# Mutating a nanobody against a pyridoxamine 5'-phosphate oxidase family protein

The target was a pyridoxamine 5'-phosphate oxidase family protein from a Gammaproteobacteria bacterium.

Target sequence: MTSIVEALDQYGNRPYLLTVGEDGPHTSHTRVALAGGGLTCPLSKSAAGNVRARPAVSFLWPAIEPGGYAIIMNGTVRHVDDGGDEPVASIDLSKAVFHRPGAPQPGHGGSCTSDCLPIQLYEVV

Starting nanobody: DVQLVESGGGSVQAGGSLRLSCAASGKTSSLYLAGWFRQAPGKEREGVAAGIVSNGNTYYADSVKGRFTVSLDNAENTVYLQMNSLKPEDTALYYCAAVESLDTRKITPDTMDYWGQGTQVTVSS

Predicted complex (target, then binder):
């Protein structure tokens, strides 16, 4: 089972960040770092405004190769630190998966055709 | 502050089962994670299993995966550990523990804010 450390080592630390604005979704490239089982990332002015009003966020790492897995992480901004040169969000993650479209299969439930593999956010020591 | 009280320990033969309970009281709404640790004689305290209060996601030490199940009952402020297929090496003092926040991906004794007094589990061959 793949840990979040292993997943980020494989896919890098520069996903797309999706936030929710008053006029609809906002998508941008960002840089993330691990913080506990969650992430930190700097915010653009638009993203900072969005998350202060609507703290739900998503991250997307595209598949590295055609037919491969993307990484999707969903979470909630716990707070925004304005103490530095740019705002930095701290995100608690609620979902982290490898994701790709599933192959069609006889008898499969038609509402979900995706292939999802969980990513472990925490290690118990 | 939060108080944790364990119950359910005892003696059992190898292959048997026990269920531990941990009642939390006080300012329990502040808790992020609760779980179980254990300490065998002459060894350091180690993590067994833990759960995230807000979403119920669970994590396990490798030595107990498939045998132990942690669950949280937020309505009753109680954390359970179902221990199946017990082995003599599971003999230990079992502690309930909880924390208000984590800034690391490793769940260790050092990351916990609150501890119970422990309940003894003894597994005879």
């Amino acid at each position: 089972m793949t840990s979040i450390v292993e997943a980020l080592d494989q896919y890098g630390n520069r996903p797309y960040l999706l936030t929710v604005g008053e006029d609809g979704p906002h998508t941008s490239h960002t840089r993330v770092a691990l913080a506990g089982g969650g992430l930190t990332c700097p915010l653009s002015k638009s993203a900072a405004g969005n998350v202060r009003a609507r703290p739900a966020v998503s991250f997307l790492w595209p598949a590295i190769e055609p037919g491969g897995y993307a990484i999707i992480m969903n979470g909630t901004v716990r707070h925004v630190d304005d103490g530095g040169d740019e705002p930095v969000a701290s995100i608690d993650l609620s979902k982290a998966v490898f994701h790709r479209p599933g192959a069609p299969q006889p008898g499969h439930g038609g509402s979900c055709t995706s292939d999802c593999l969980p990513i472990q956010l925490y290690e118990v020591v | 502050d939060v108080q944790l009280v364990e119950s359910g320990g005892g003696s059992v033969q190898a292959g048997g089962s026990l269920r531990l309970s941990c009642a939390a009281s006080g300012k329990t709404s502040s808790l992020y994670l609760a779980g179980w640790f254990r300490q065998a004689p002459g060894k350091e305290r180690e993590g067994v299993a833990a759960g995230i209060v807000s979403n119920g996601n669970t994590y396990y030490a490798d030595s107990v995966k498939g045998r132990f199940t942690v669950s949280l009952d937020n309505a009753e402020n109680t954390v359970y550990l179902q221990m199946n297929s017990l082995k003599p090496e599971d003999t230990a003092l079992y502690y309930c523990a909880a924390v208000e926040s984590l800034d690391t991906r490793k769940i260790t004794p050092d990351t916990m804010d609150y501890w119970g007094q422990g309940t003894q589990v003894t597994v005879s061959s």

The site centred on the target's C-terminal tail, L121 to V125, with helix residue V5, the G36 loop and several strands nearby. Numbering is sequential along each chain. All structures and mutational effects here were predicted by computer, not measured. Each round began from the best design so far, the template.

## Round 1: T104S/I107Y

In the binder's CDR3, T104 grazed target G36, G37 and Y122, while I107 packed against Y122 and V124 and made backbone hydrogen bonds to E123 and V125. The T104S/I107Y change decreased predicted affinity and was dropped. No reliable pose emerged; a tyrosine may be too bulky where the two backbones pair.

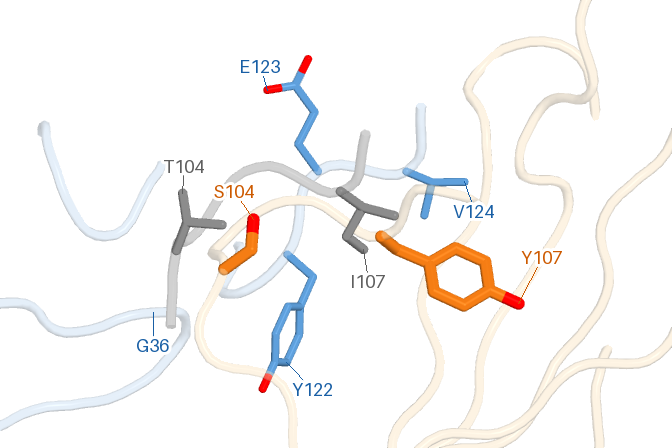
Binder mutations T104S/I107Y near target G36 and Y122 to V124, with old side chains gray, new ones orange and target residues blue. Each close-up shows one of several predicted models, with close polar atoms joined by dashes; a bond that most other predictions lack is treated as absent in the text.

## Round 2: A50I/N55T

In CDR2, A50 had no consistent contact, and N55 brushed target L93 and S94. For this binder, A50I/N55T was predicted to help binding, and it became the template. T55 packed against S94 and I50 just reached V124, which binder I107 stopped packing against. Either branched side chain may have improved the fit.

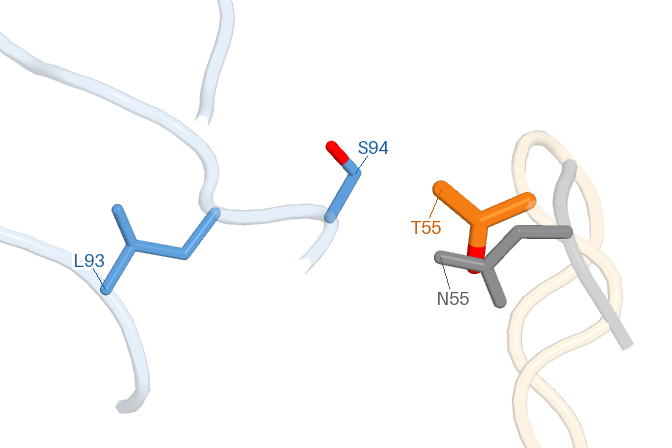
Binder N55T beside target L93 and S94.

## Round 3: I107F/P109F

Binder I107 lay against target Y122 and paired with the tail's backbone, while P109 skimmed V125. The computed consequence of I107F/P109F was greatly weakened binding, so the template stood. The model found no convincing pose. As in round 1, a ring at 107 may have crowded the tail, though losing proline's rigidity could also matter.

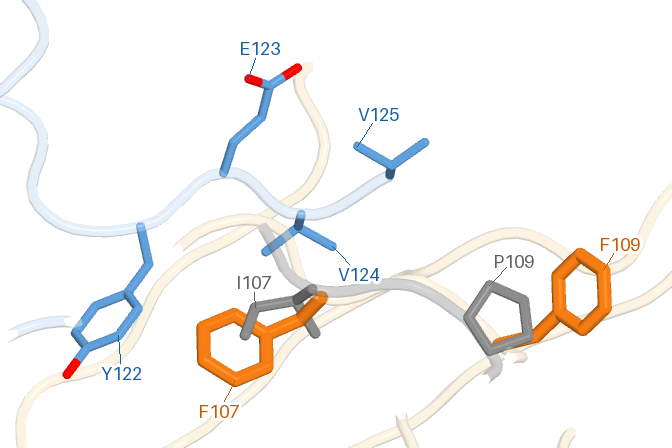
Binder I107F/P109F alongside target Y122 to V125.

## Round 4: R105L/K106H

Binder R105 packed against target V5 and held E123 by a backbone hydrogen bond and a salt bridge; K106 rested on V125. With R105L/K106H, the predicted hold was far looser, and the pair was discarded. The complex could not be placed with confidence. Leucine lacks arginine's reach and charge, a plausible cause, although the histidine may have contributed.

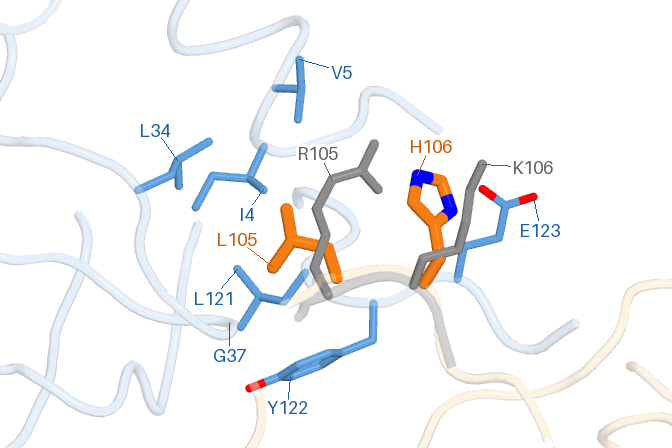
Binder R105L/K106H among target residues including I4, V5, Y122 and E123.

## Round 5: Y32E/I107V

Y32, in the binder's CDR1, hydrogen-bonded to target Y122, which I107 also packed against. Y32E/I107V lowered modelled affinity and was not kept. V107 preserved the packing and backbone bonds, and binder I50 and R105 even gained contacts, but E32 only grazed G37 and Y122. The lost Y32 hydrogen bond seemed the likelier cost.

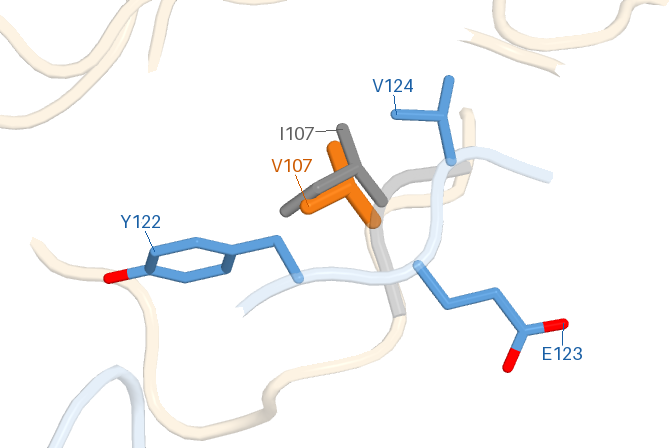
Binder I107V against target Y122, E123 and V124.

## Round 6: I50Y/Y59V

Binder I50 lightly touched target V124, and Y59 covered L121 and Y122. I50Y/Y59V was predicted to hinder binding severely, leaving the template unchanged. There was no trustworthy pose to inspect. Valine probably offered too little surface at 59, while tyrosine may have overfilled the space at 50.

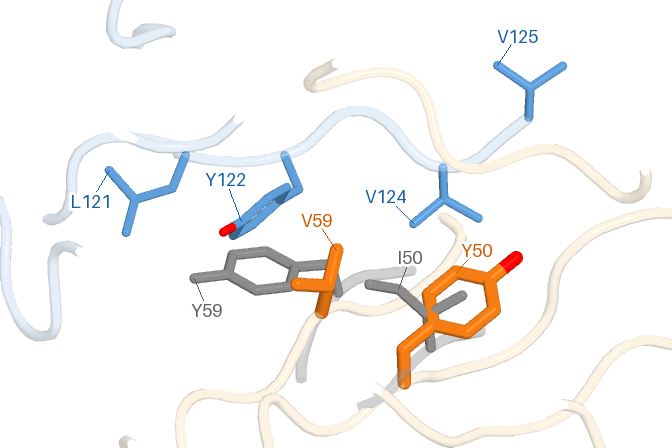
Binder I50Y/Y59V near target L121, Y122, V124 and V125.

## Round 7: Y59R/L102I

Binder Y59 packed against target L121 and Y122, and L102 by now only brushed Y122. The expected result of Y59R/L102I was much weaker binding, and neither mutation was retained. The pose was again uncertain. A flexible, charged arginine may be a poor substitute for a ring on this largely nonpolar patch.

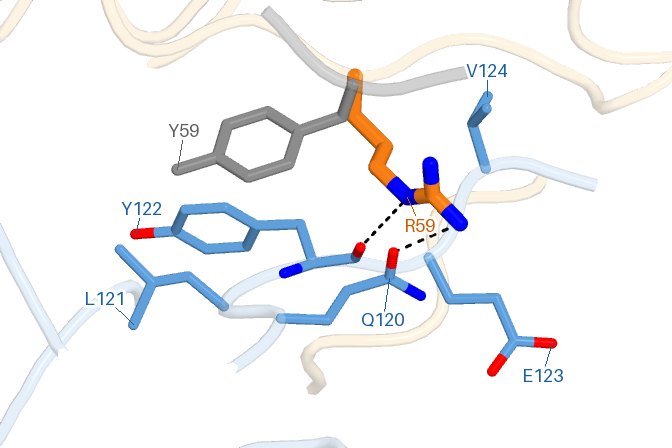
Binder Y59R beside target Q120 to V124.

## Round 8: I52E/I107R

Both binder isoleucines, I52 and I107, leaned on target Y122. With I52E/I107R, the modelled grip was far looser, so the template stayed. No dependable pose was found. Burying charged groups against an aromatic ring costs them their water, which could have penalized either mutation.

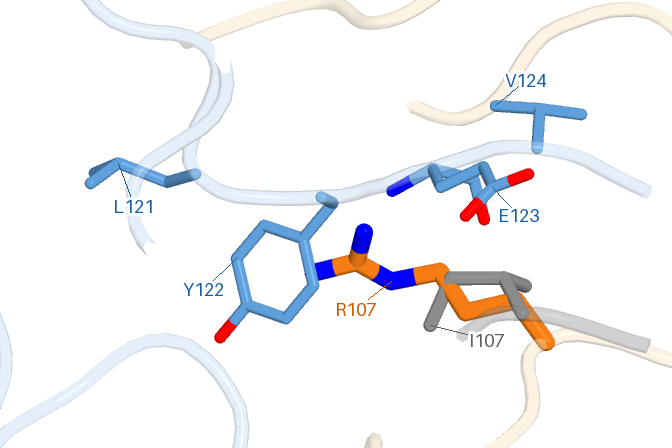
Binder I107R, laid onto the template's pose, with target L121 to V124.

## Round 9: N57S/T104R

Binder N57 hydrogen-bonded to the backbone of target S94, and T104 skirted G36, G37 and Y122. N57S/T104R reduced predicted affinity and was set aside. Yet S57 kept the bond, R104 still brushed G36 and Y122, and binder I50 gained packing on V124. The contacts did not explain the loss.

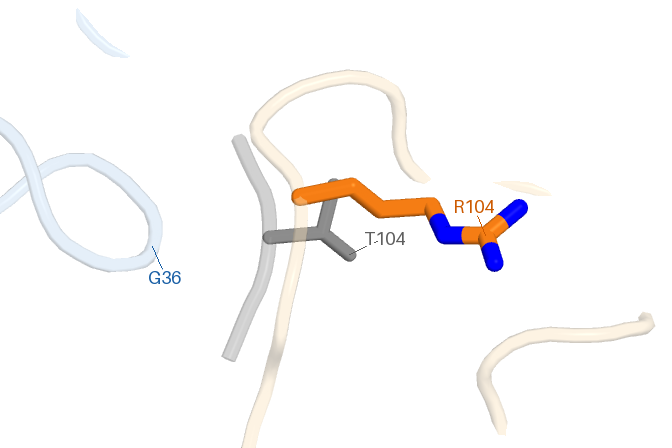
Binder T104R near target G36.

## Round 10: T104A/K106L

Binder T104 made glancing contact with the target's G36 loop and Y122, and K106 lay on V125. T104A/K106L was predicted to be roughly binding-neutral, and the template was kept. A104 made the same light contacts, while L106 packed against E123 instead. Apparently neither the threonine hydroxyl nor the lysine charge was essential.

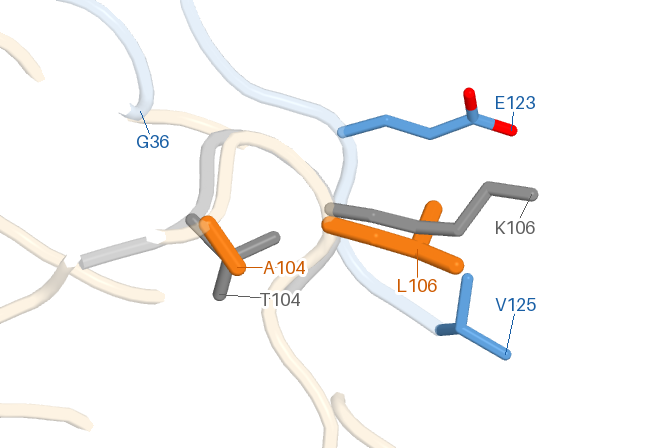
Binder T104A/K106L with target G36, E123 and V125.

## Round 11: S101N/K106V

Binder S101 had no lasting contact, while K106 packed against target V125. S101N/K106V strengthened computed binding and became the template. N101 stayed off the target, and V106 only brushed E123 and V125. Binder I50 gained packing on V124 as T108 lost it on V125. Valine favors an extended backbone and might have steadied the pairing with the tail, though its effect was not isolated.

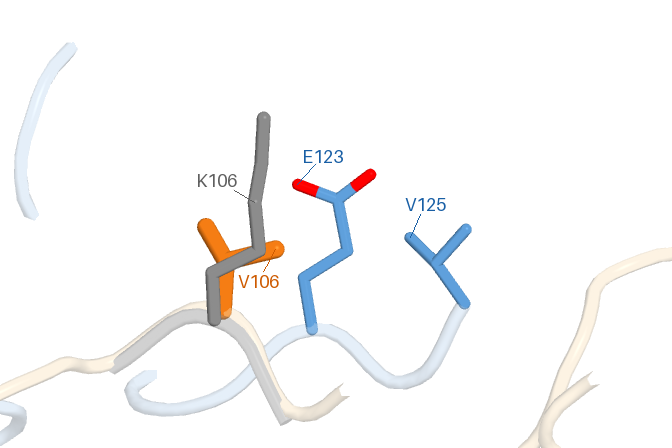
Binder K106V beside target E123 and V125.

## Round 12: V106K/T108S

Binder V106 lightly touched target E123 and V125, and T108 grazed V125. The predicted hold loosened with V106K/T108S, so both were dropped. K106 packed against E123 and S108 still grazed V125, but binder I50 lost its packing on V124. This fitted a preference for valine at 106, although the serine could share responsibility.

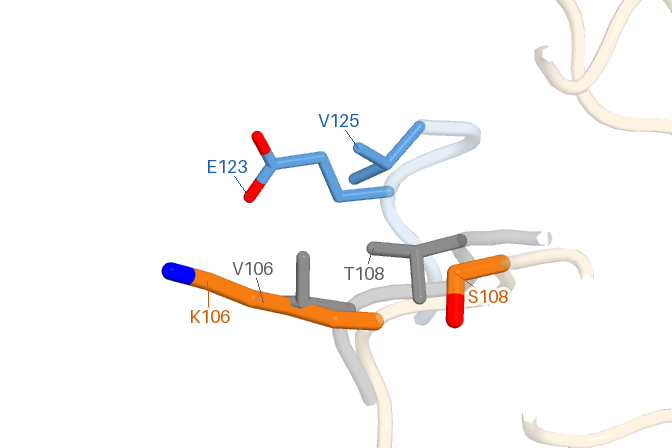
Binder V106K/T108S next to target E123 and V125.

## Round 13: Y59S/T104R

Binder Y59 sat on target L121 and Y122, with T104 at the edge of the G36 loop. Y59S/T104R decreased expected affinity and was not carried forward. R104's contacts remained light, while S59 packed against Q120 and Y122 and bonded to the Y122 backbone. Despite other new contacts, binder N57 lost its bond to S94, and R105 its packing on V5 and G36. Removing the ring probably let the interface shift.

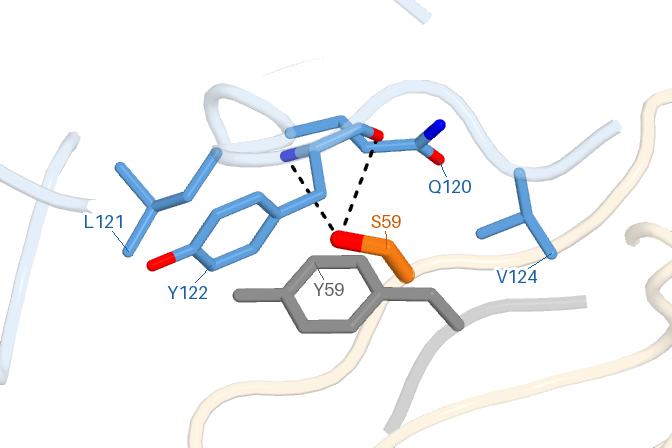
Binder Y59S with target Q120, L121, Y122 and V124.

## Round 14: V99A/T104R

Binder V99 made no regular target contact, and T104 brushed G36, G37 and Y122. V99A/T104R was predicted to help binding and became the template. Neither position changed its contacts, but binder Y32 gained a hydrogen bond to target D92, and R105 traded packing on Y122 for L121. Since T104R had also appeared in two losing pairs, the smaller A99 may have let the loops resettle, though it was never tested alone.

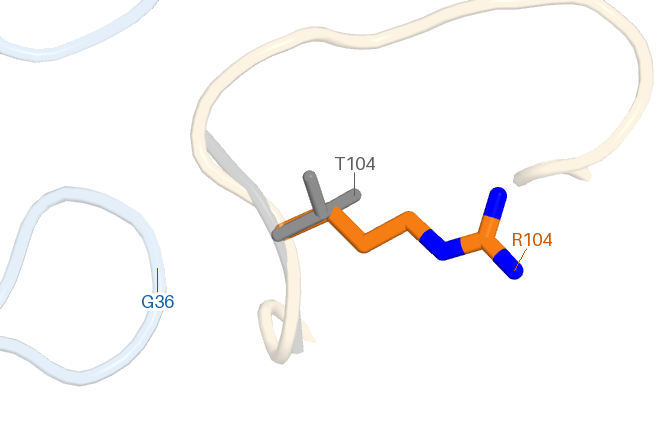
Binder T104R by target G36.

## Round 15: L33I/L102E

Binder L33 had no stable contact, and L102 now packed against target Y122. The modelled consequence of L33I/L102E was stronger binding, and both were carried forward. E102 packed against target R78 and formed a salt bridge with it, while I33 just touched Y122. The complementary charge was the likeliest source of the gain, although I33 may have helped.

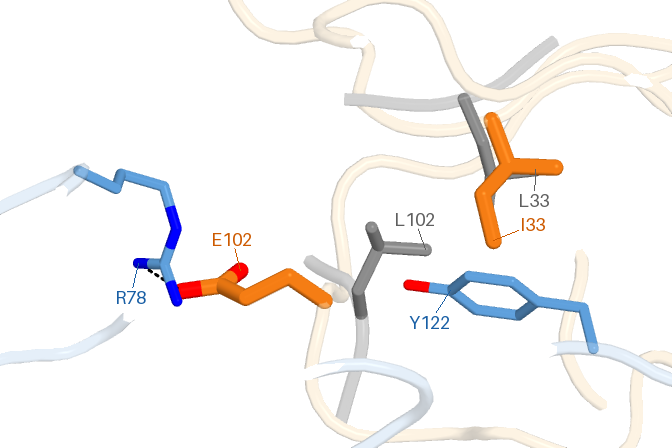
Binder L33I/L102E with target R78 and Y122.

## Round 16: Y32F/T108S

Binder Y32 packed against target D92 and hydrogen-bonded to D92 and Y122, while T108 skimmed V125. Y32F/T108S loosened the predicted hold and was not adopted. F32 packed against Y122 but, lacking the hydroxyl, made neither bond. S108 still skimmed V125, and binder V106 gained packing there. The missing hydroxyl was the probable cost, though T108S had also featured in round 12's loss.

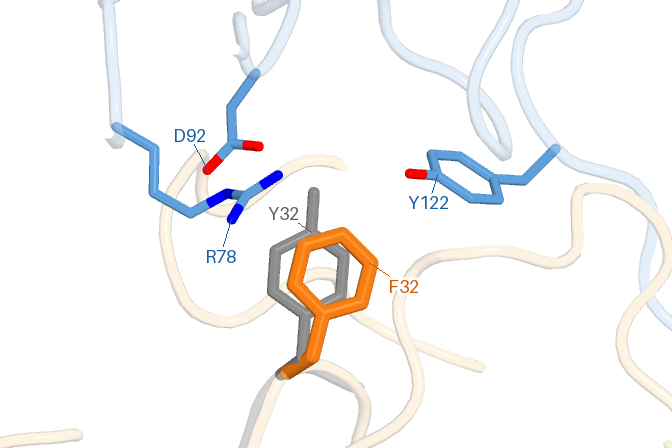
Binder Y32F among target R78, D92 and Y122.

## The final design

The best design came from round 15 and carried L33I/A50I/N55T/V99A/S101N/L102E/T104R/K106V. Its interface was confidently modelled, and it was predicted to bind far better than the starting nanobody.

Final sequence: DVQLVESGGGSVQAGGSLRLSCAASGKTSSLYIAGWFRQAPGKEREGVAIGIVSTGNTYYADSVKGRFTVSLDNAENTVYLQMNSLKPEDTALYYCAAAENEDRRVITPDTMDYWGQGTQVTVSS

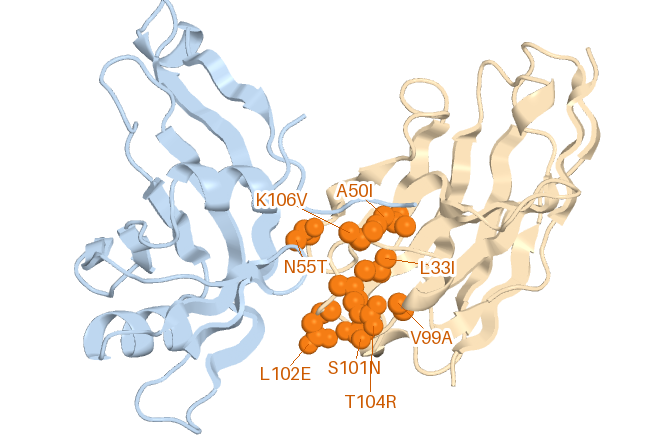
The final complex, with the target pale blue, the binder pale orange and side chains that differ from the start as orange spheres.

## What this target wants

The predictions favored a binder that paired its backbone with the target's tail: R105 with E123, I107 with E123 and V125, and framework G47 with V125. Nonpolar side chains surrounded this pairing, with binder I52, Y59 and I107 on target Y122, Y59 also on L121, and I50 on V124. The long R105 side chain reached target V5, G36 and L121, though its early salt bridge was absent at the end.

Beside the tail, the models favored polar partners: a tyrosine at binder 32 bonding to target D92 and Y122, a glutamate at 102 facing R78, and small polar S54, T55 and N57 along the strand at D92 and S94. Binder positions 104 and 106 were more permissive.

The changes to avoid, all judged from paired mutations, were aromatic or charged residues at binder 107, a charge at 52, and replacement of Y32, Y59 or R105.